Substitutions in a minibinder against an Actinomycetes cupin domain protein

The target is a cupin domain protein from Actinomycetes: MGQGIPAVLPLVSTVVAEAFDRWSPPLHEDFEKNAHNGRVGSSLLAETASVRIWETRLGPGERIPVHRHVLDYVWIALTSGRARQHLGDGSSREIAYERGHTQRFRIAEGAFHLHDMRNIGEEVLSFLVIEEKAGPNEPLELTGAQRH

The starting binder is: MTQREKNYLELLQAMRVFFKALKKYGLIDYPVKVIKELVESDSKFRPLAEKFDEAVEIVKKQI

The two are predicted to dock like this:
């Protein structure tokens, strides 16, 4: 039985190409309004000198607004499910997550990832997201409202 | 308290949050590899990597 416990599973995604000019006005507005939104999850579970730890929890059809990743980060899928993301380069993708999927990202100095996410499945989709403060970029400041 | 001791307590705090989330979704037995990689890659936590197995045991007993 080689345990069979996956530490990391391949992420299955299908690029759904969308040009910027095909985005709805609300989506354009969200990318503009939230271009520097540091709230990368639904709830901030903890913040220390080294990390911010978030839970993202999306019911069916729910969406997390556009947010900006400037820190190195990892996410762990706490549930299986499907999502759609729009990205800051005008593209989008659909992603099939399997419970336990894990991916880590290193963000170069001055770089970022900018995206939203919508749960397109029928069950709750949840993630643990860990931001690492040790990288080359400063954390984005969180307002009091964003620290929920 | 020394800086190393403060850093170790901070590591334990972060690990408690992490494992509580995993336990909430029934993933407490998820392999600890990703956590160990995070510890080994963080300049503050890297010197504590030798204590990683101890830290896992402490946290799992607490949650």
């Amino acid at each position: 039985m080689g345990q069979g416990i996956p530490a990391v599973l391949p992420l299955v995604s299908t690029v759904v190409a969308e040009a910027f000019d095909r985005w709805s006005p609300p989506l354009h507005e969200d990318f503009e309004k939230n271009a520097h939104n540091g709230r990368v999850g639904s709830s901030l579970l903890a913040e220390t000198a080294s990390v911010r730890i978030w839970e993202t929890r999306l019911g069916p059809g729910e969406r997390i607004p556009v947010h900006r990743h400037v820190l190195d980060y990892v996410w762990i899928a706490l549930t299986s499910g499907r999502a759609r993301q729009h990205l800051g380069d005008g593209s989008s993708r659909e992603i099939a997550y399997e419970r336990g999927h894990t991916q880590r990202f290193r963000i170069a100095e001055g770089a970022f990832h900018l995206h939203d996410m919508r749960n397109i499945g029928e069950e709750v989709l949840s993630f643990l997201v860990i931001e690492e403060k040790a990288g080359p970029n400063e954390p984005l400041e969180l307002t009091g409202a964003q620290r929920h | 308290m020394t800086q190393r001791e403060k850093n170790y307590l901070e590591l334990l705090q972060a690990m408690r949050v992490f494992f509580k989330a995993l336990k909430k979704y029934g993933l407490i037995d998820y392999p600890v590899k990703v956590i160990k990689e995070l510890v080994e890659s963080d300049s503050k936590f890297r010197p504590l990597a030798e204590k990683f197995d101890e830290a896992v045991e402490i946290v799992k007993k607490q949650i």

All structures and outcomes here are computed rather than measured, reflecting how a prediction model rates each variant's interface.

What happens when Tyr30 to Glu and Leu38 to Lys are made in the binder's second helix? In the starting design, the first parent, Tyr30 touches target Gly100 and hydrogen bonds to Thr102, while Leu38 rests against target Val74, Arg104 and Glu132. The variant comes out far behind in the prediction, with no reliable placement. Lysine may be unwelcome beside the target's valine and arginine, though this trial cannot separate the substitutions.

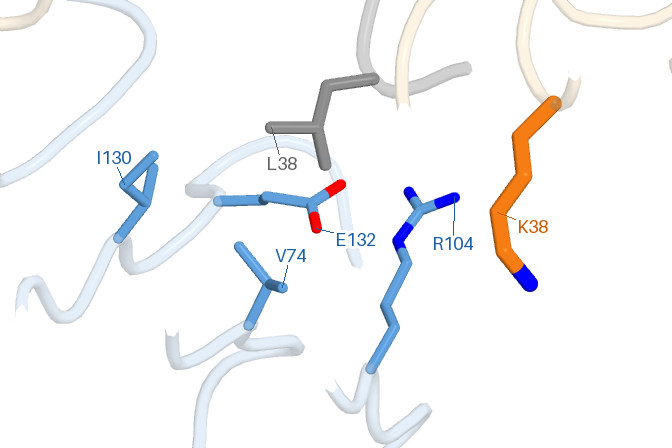
Leu38 to Lys on the parent's pose, with the old side chain gray, the new one orange, and target Val74, Arg104, Ile130 and Glu132 blue. The close-ups each come from a single predicted structure, whose polar contacts are dashed; a bond that most other predictions lack is treated as absent in the text.

How does Glu10 to Pro fare in the binder's first helix? The glutamate touches target Thr48 and Ala49, hydrogen bonding to Thr48 and the Ser50 backbone. By the score, proline is far inferior, and the model settles on no pose. Proline cannot supply those bonds and probably distorts the helix too.

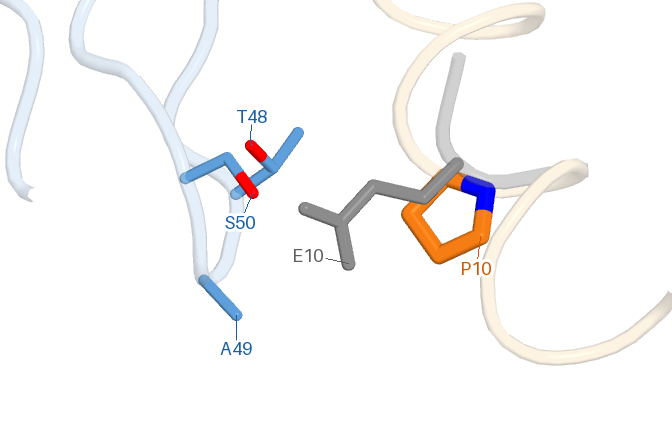
Glu10 to Pro on the parent's pose, beside target Thr48, Ala49 and Ser50.

What about Arg4 to Glu with Pro31 to Ala? The binder's Arg4, in the first helix, has no steady target contact, and Pro31, in the second, only grazes target Ile5 and Pro6. This pair lands far behind in the prediction. Neither new residue holds a contact, and elsewhere binder Lys24 loses its salt bridge to target Glu55. Any cause seems indirect, since the local contacts explain little.

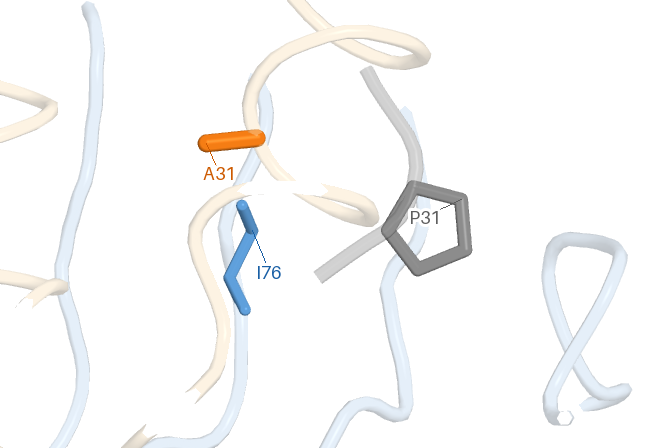
Pro31 to Ala near target Ile76, with the parent laid onto the variant's pose.

What does Val17 to Tyr do? This valine in the binder's first helix sits against target Leu45, Ala46 and Ile53. The result is far inferior by the score. Tyrosine keeps the first two contacts but loses Ile53, suggesting that this nonpolar patch suits a compact side chain better than a long aromatic one.

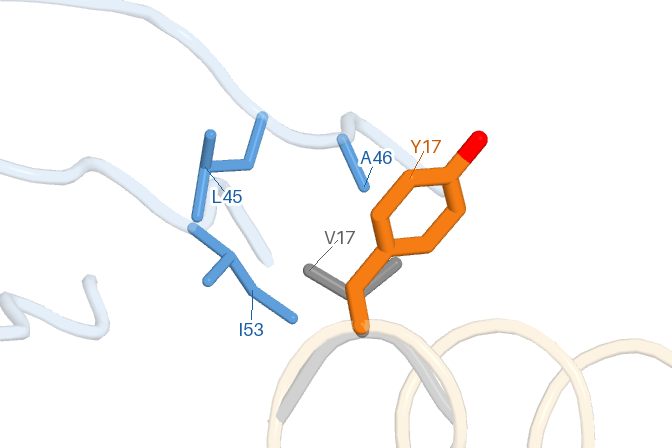
Val17 to Tyr beside target Leu45, Ala46 and Ile53.

How does the binder respond to Pro31 to Leu with Phe45 to Tyr? Pro31 brushes target Ile5 and Pro6, and Phe45, in a binder loop, leans on target Ser50. The prediction puts the variant far behind and cannot place it with confidence. Extra bulk at either site could be responsible.

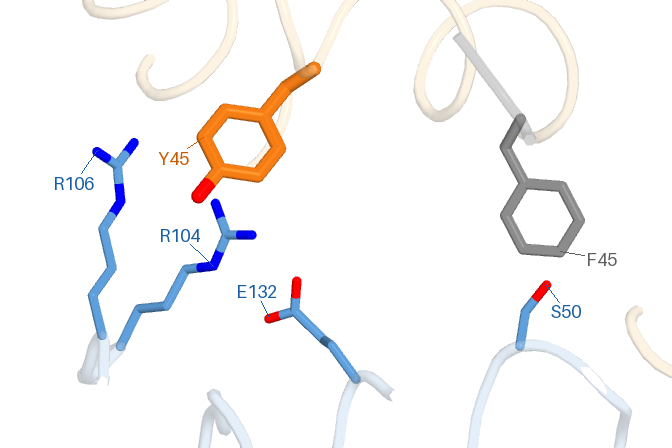
Phe45 to Tyr on the parent's pose, near target Ser50, Arg104, Arg106 and Glu132.

What follows from Leu22 to Arg and Leu27 to Arg? The binder's Leu22, in the first helix, just reaches target Leu78, while Leu27, in the second, lies against target Leu78 and Arg99. Far inferior by the score, this variant has no dependable pose. Two added positive charges near a target leucine and arginine are probably a poor match.

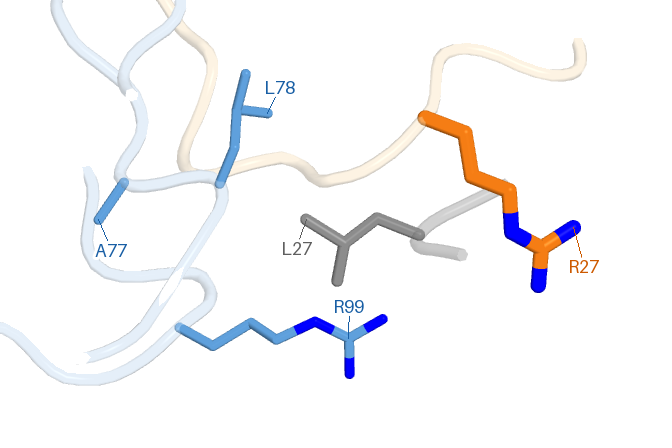
Leu27 to Arg on the parent's pose, near target Ala77, Leu78 and Arg99.

And Leu22 to Lys with Tyr25 to Leu? Binder Leu22 skims target Leu78. Tyr25, ending the binder's first helix, touches target Leu78, Thr79 and Ser126, and hydrogen bonds to Glu55, Arg57, Ser126 and, through its own backbone, Arg99. The pair comes out far behind in the prediction. No convincing pose emerges, and either the new charge or the exchange of a ring for a branched side chain may be the cause.

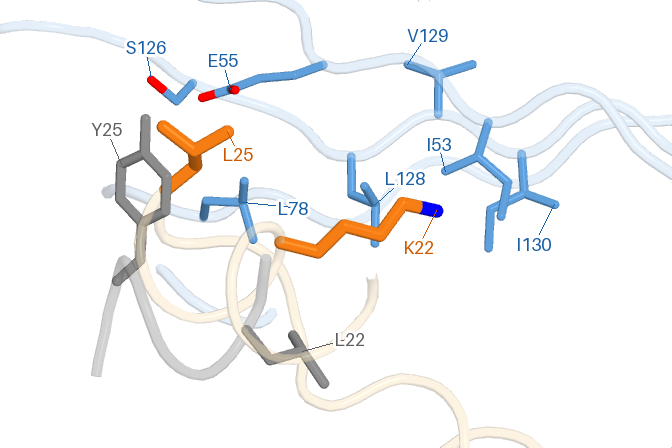
Tyr25 to Leu and Leu22 to Lys on the parent's pose, near target Glu55, Leu78, Ser126 and Leu128.

What comes of Ala21 to Val with Tyr30 to Glu? Ala21, in the binder's first helix, touches target Leu128, and binder Tyr30 meets target Gly100 and Thr102. This variant comes out ahead in the prediction and becomes the parent. Val21 reaches target Leu78 as well as Leu128, while Glu30 only grazes Gly100. Binder Lys44 gains a hydrogen bond to target Ser50, and Tyr25 loses its bond to target Arg57. Fuller nonpolar packing is a plausible reason, though neither substitution is isolated. Since Glu30 is tolerated here, Lys38 looks the likelier problem in the first trial.

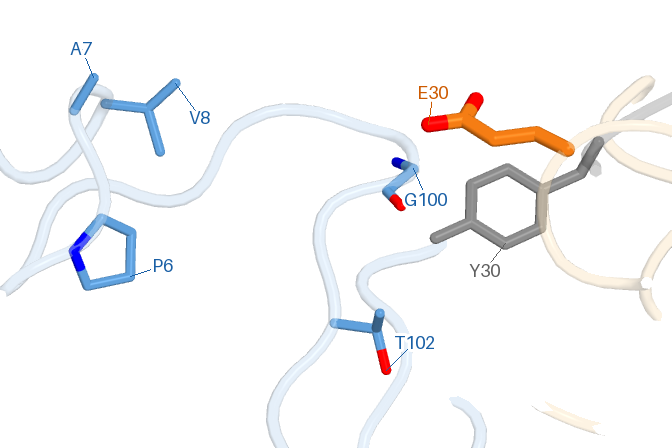
Tyr30 to Glu near target Pro6, Val8, Gly100 and Thr102.

Where does Lys44 to Arg leave the design? This binder loop lysine hydrogen bonds to target Ser50. Arginine proves far inferior by the score. It touches and bonds to target Ala49 and Ser50, but binder Glu10 loses its bonds to target Thr48 and Ser50. The larger group may be displacing Glu10 from a shared site.

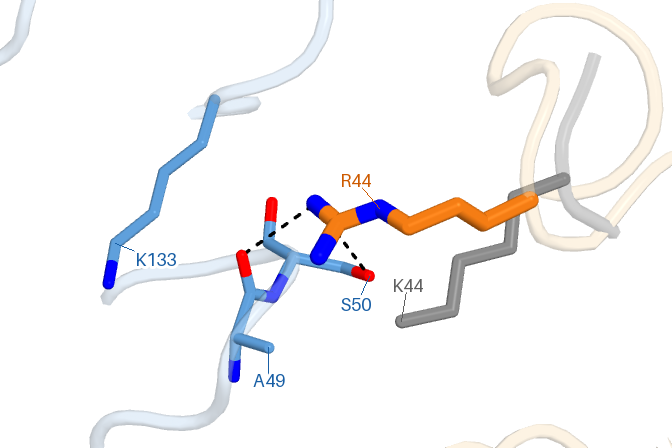
Lys44 to Arg beside target Ala49, Ser50 and Lys133.

What does Tyr25 to Leu do alone? The parent's tyrosine touches target Leu78, Thr79 and Ser126 and bonds to Glu55 and Arg99. The variant falls far behind in the prediction. The binder adopts a different pose, with Leu25 just brushing target Val8, so leucine apparently fits the tyrosine's site poorly.

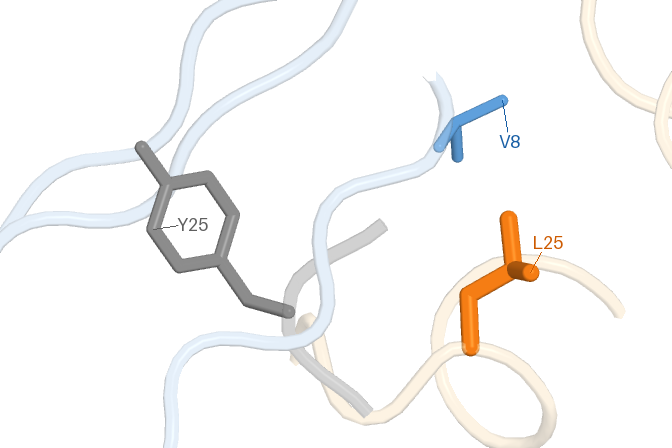
Tyr25 to Leu near target Val8, with the parent laid onto the variant's pose.

How about Tyr25 to Gln with Gly26 to Ser? Binder Tyr25 lies on target Leu78, Thr79 and Ser126, and in the starting design both it and the loop residue Gly26 make backbone bonds to target Arg99. By the score the pair is far inferior, and its placement is uncertain. Glutamine lacks the ring, and serine may strain a turn that suits glycine.

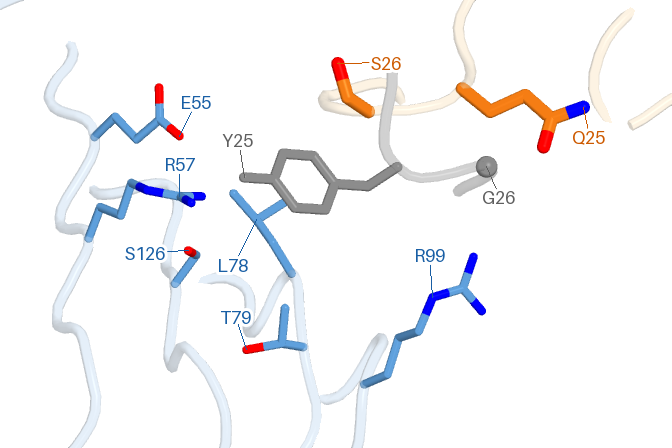
Tyr25 to Gln and Gly26 to Ser on the parent's pose, near target Glu55, Leu78 and Arg99.

What is the effect of Glu30 to Asp with Leu38 to His? Binder Glu30 skims target Gly100, and Leu38 meets target Val74, Arg104 and Glu132. The prediction leaves this variant far behind. Asp30 has no steady contact, and His38 hydrogen bonds to target Glu132 but gives up Val74 and Arg104. The polar bond may not repay the lost packing, although the aspartate could contribute.

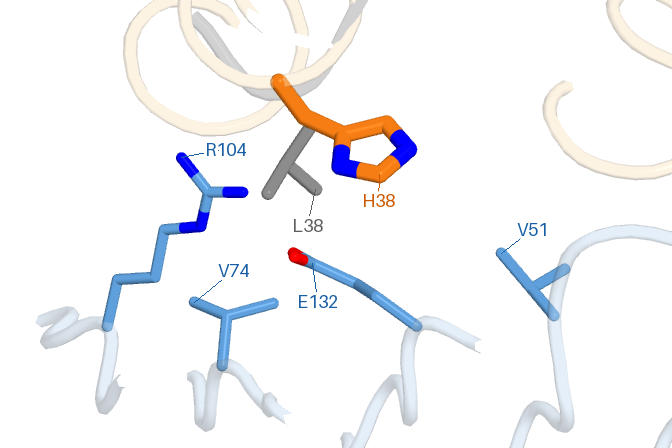
Leu38 to His among target Val51, Val74, Arg104 and Glu132.

What happens with Pro31 to Ala alone? In this parent the proline lightly touches target Ile76. The variant is superior by the score and becomes the parent. Ala31 has no steady contact, but binder Glu10 now rests on target Ala49 and Ser50, and binder Leu22 on target Leu78. Binder Tyr25 lets go of target Glu55, Thr79 and Ser126. Alanine may let the helices settle differently. This also casts suspicion on Arg4 to Glu in the earlier pairing, though that had another parent.

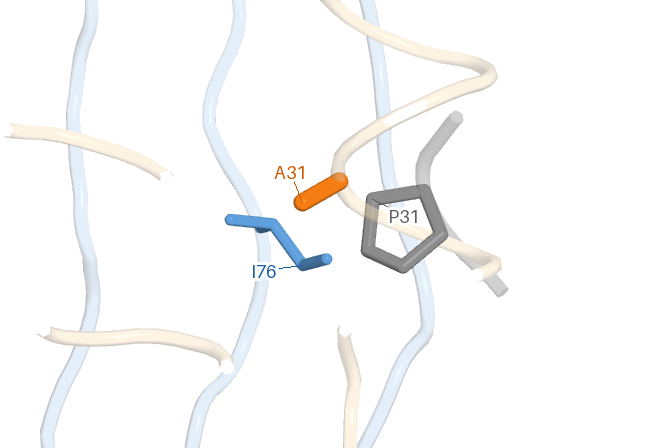
Pro31 to Ala near target Ile76.

How do Tyr25 to Ser and Phe45 to Leu fare together? Binder Tyr25 now touches target Leu78 and bonds through its backbone to Arg99, while Phe45 rests on target Ser50. The pair comes out behind in the prediction. Ser25 keeps only the backbone bond, Leu45 scarcely reaches Ser50, and binder Glu10 loses its bonds to target Thr48 and the Ser50 backbone. Thinner packing at either position could explain it.

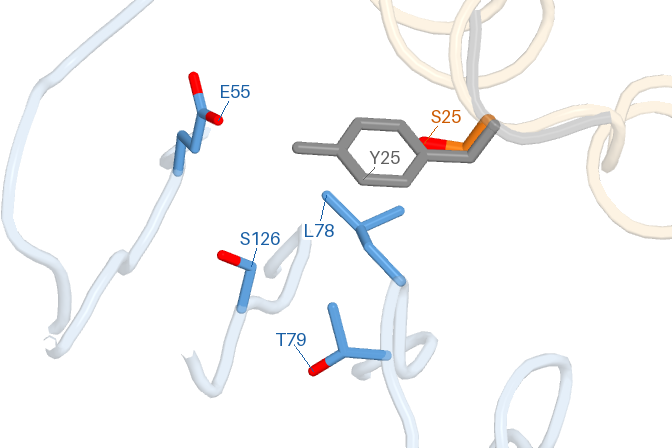
Tyr25 to Ser near target Glu55, Leu78, Thr79 and Ser126.

What does Tyr25 to Leu do in the current parent? Here the tyrosine's contacts are just target Leu78 and Arg99. The variant is far inferior by the score and has no trustworthy pose. Since the serine variant suffers less, leucine's branched shape may be a liability beyond the loss of the ring.

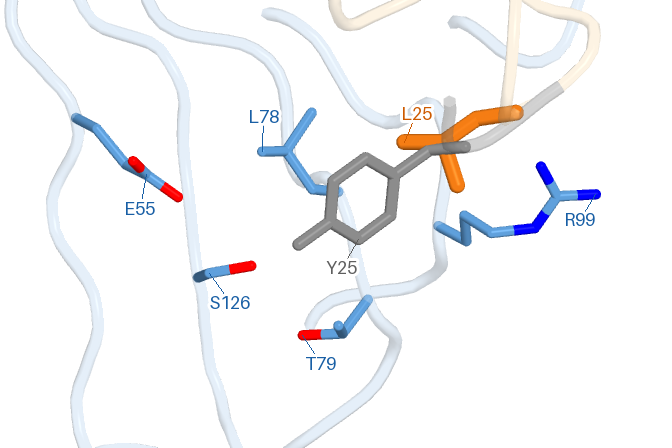
Tyr25 to Leu near target Leu78, Thr79, Arg99 and Ser126.

What about Ala14 to Ile with Leu22 to Ala, both in the binder's first helix? Ala14 hardly reaches target Val51 and Ile53, whereas Leu22 now lies against target Ile76, Leu78 and Leu128. The prediction puts this pair ahead, making it the parent. Ile14 settles on target Val51, and Ala22 only grazes Leu128. Binder Phe18, Tyr25 and Glu30 gain packing against target Ile53, Thr79 and Gly100, respectively. Shifting bulk along the helix may seat it better on the target's strands, but the credit belongs to the pair.

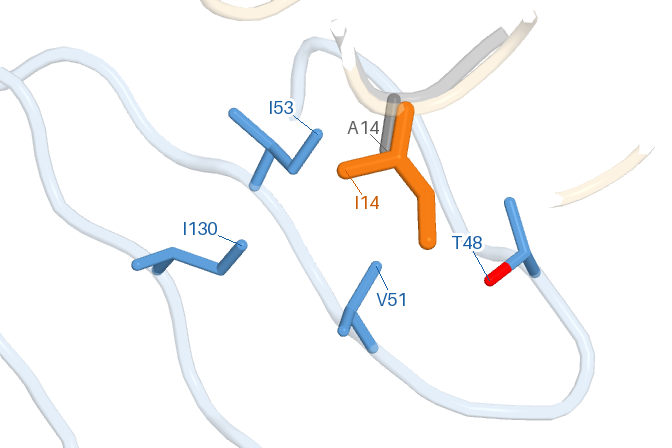
Ala14 to Ile beside target Thr48, Val51, Ile53 and Ile130.

What results from Phe18 to Val with Phe45 to Leu? Phe18, in the binder's first helix, spans target Ile53, Ile76, Leu128 and Ile130, and Phe45 touches target Ser50. The variant comes out about level in the prediction, so the parent stays. Val18 keeps Ile53 and Ile130, and Leu45 just brushes Ser50. New contacts elsewhere, including binder Leu38 against target Val51, may offset the losses.

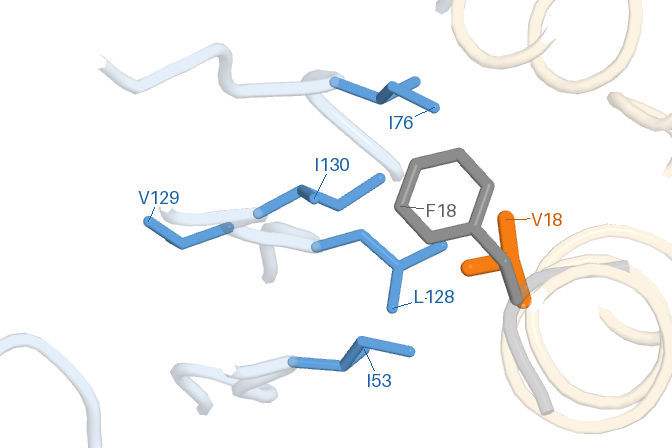
Phe18 to Val among target Ile53, Ile76, Leu128 and Ile130.

How does Tyr25 to Phe with Phe45 to Met compare? Binder Tyr25 meets target Leu78, Thr79 and Arg99, and Phe45 leans on target Ser50. By the score there is little difference, and the parent is kept. Met45 only skims Ser50, but Phe25 retains the tyrosine's contacts, suggesting that the ring matters more here than the hydroxyl.

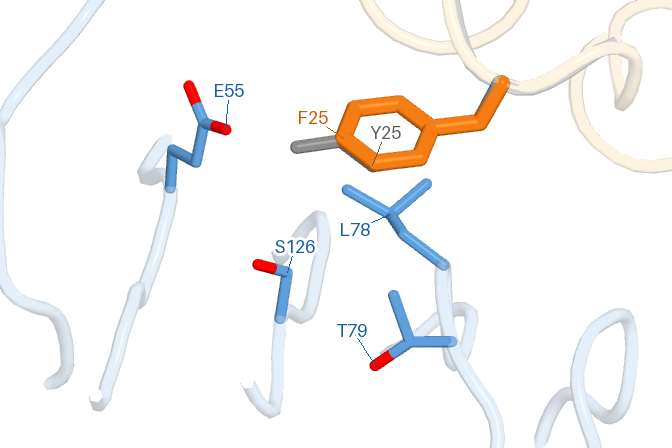
Tyr25 to Phe near target Glu55, Leu78, Thr79 and Ser126.

What does Lys44 to Gln change? The binder's loop lysine hydrogen bonds to target Ser50. The prediction is about even, and the substitution is not carried forward. Glutamine also bonds to Ser50, so the positive charge appears dispensable.

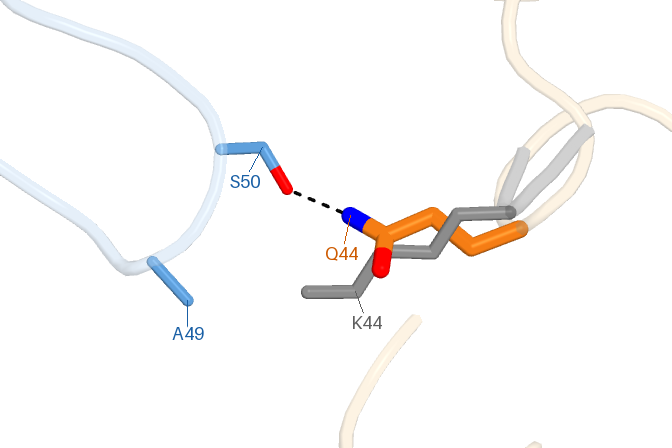
Lys44 to Gln beside target Ala49 and Ser50.

Which design ranks highest overall? It carries Ala14 to Ile, Ala21 to Val, Leu22 to Ala, Tyr30 to Glu and Pro31 to Ala, and comes out far ahead of the start, with a confidently predicted interface.

Its sequence is: MTQREKNYLELLQIMRVFFKVAKKYGLIDEAVKVIKELVESDSKFRPLAEKFDEAVEIVKKQI

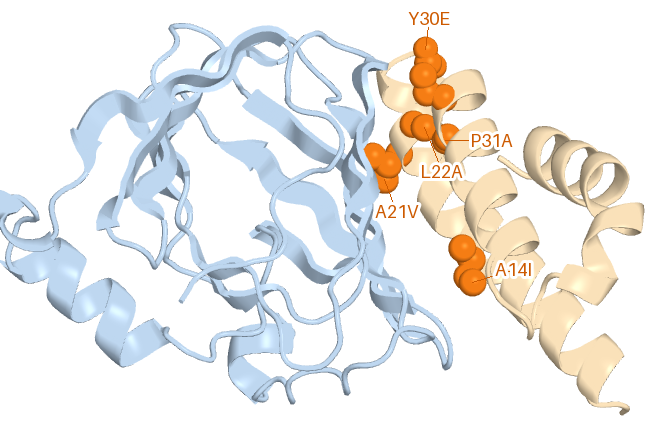
The whole final complex, with the target pale blue, the binder pale orange, and side chains that differ from the start as orange spheres.

What does this target want from a binder? The predictions favor a nonpolar helical face against its strands. Binder Ile14 covers target Val51, a compact Val17 meets Leu45, Ala46 and Ile53, and binder Phe18 and Val21 cover the patch around target Leu128. Position 25 does best with an aromatic ring against target Leu78 and Thr79. In the second helix, binder Leu27, Val34 and Leu38 extend the packing, and Glu37 forms a salt bridge with target Arg104. At the polar edge, binder Glu10 hydrogen bonds to target Thr48 through Ser50, with lysine or glutamine at binder position 44 also bonding to Ser50.

In paired substitutions, the predictions tolerate valine at binder position 18 and leucine or methionine at 45. They prefer alanine to proline at 31, and disfavor proline at 10, tyrosine at 17, leucine at 25 and arginine at 44. Less certainly, because those substitutions come in pairs, they argue against glutamate at 4 and against charged or polar side chains at 22, 27 and 38.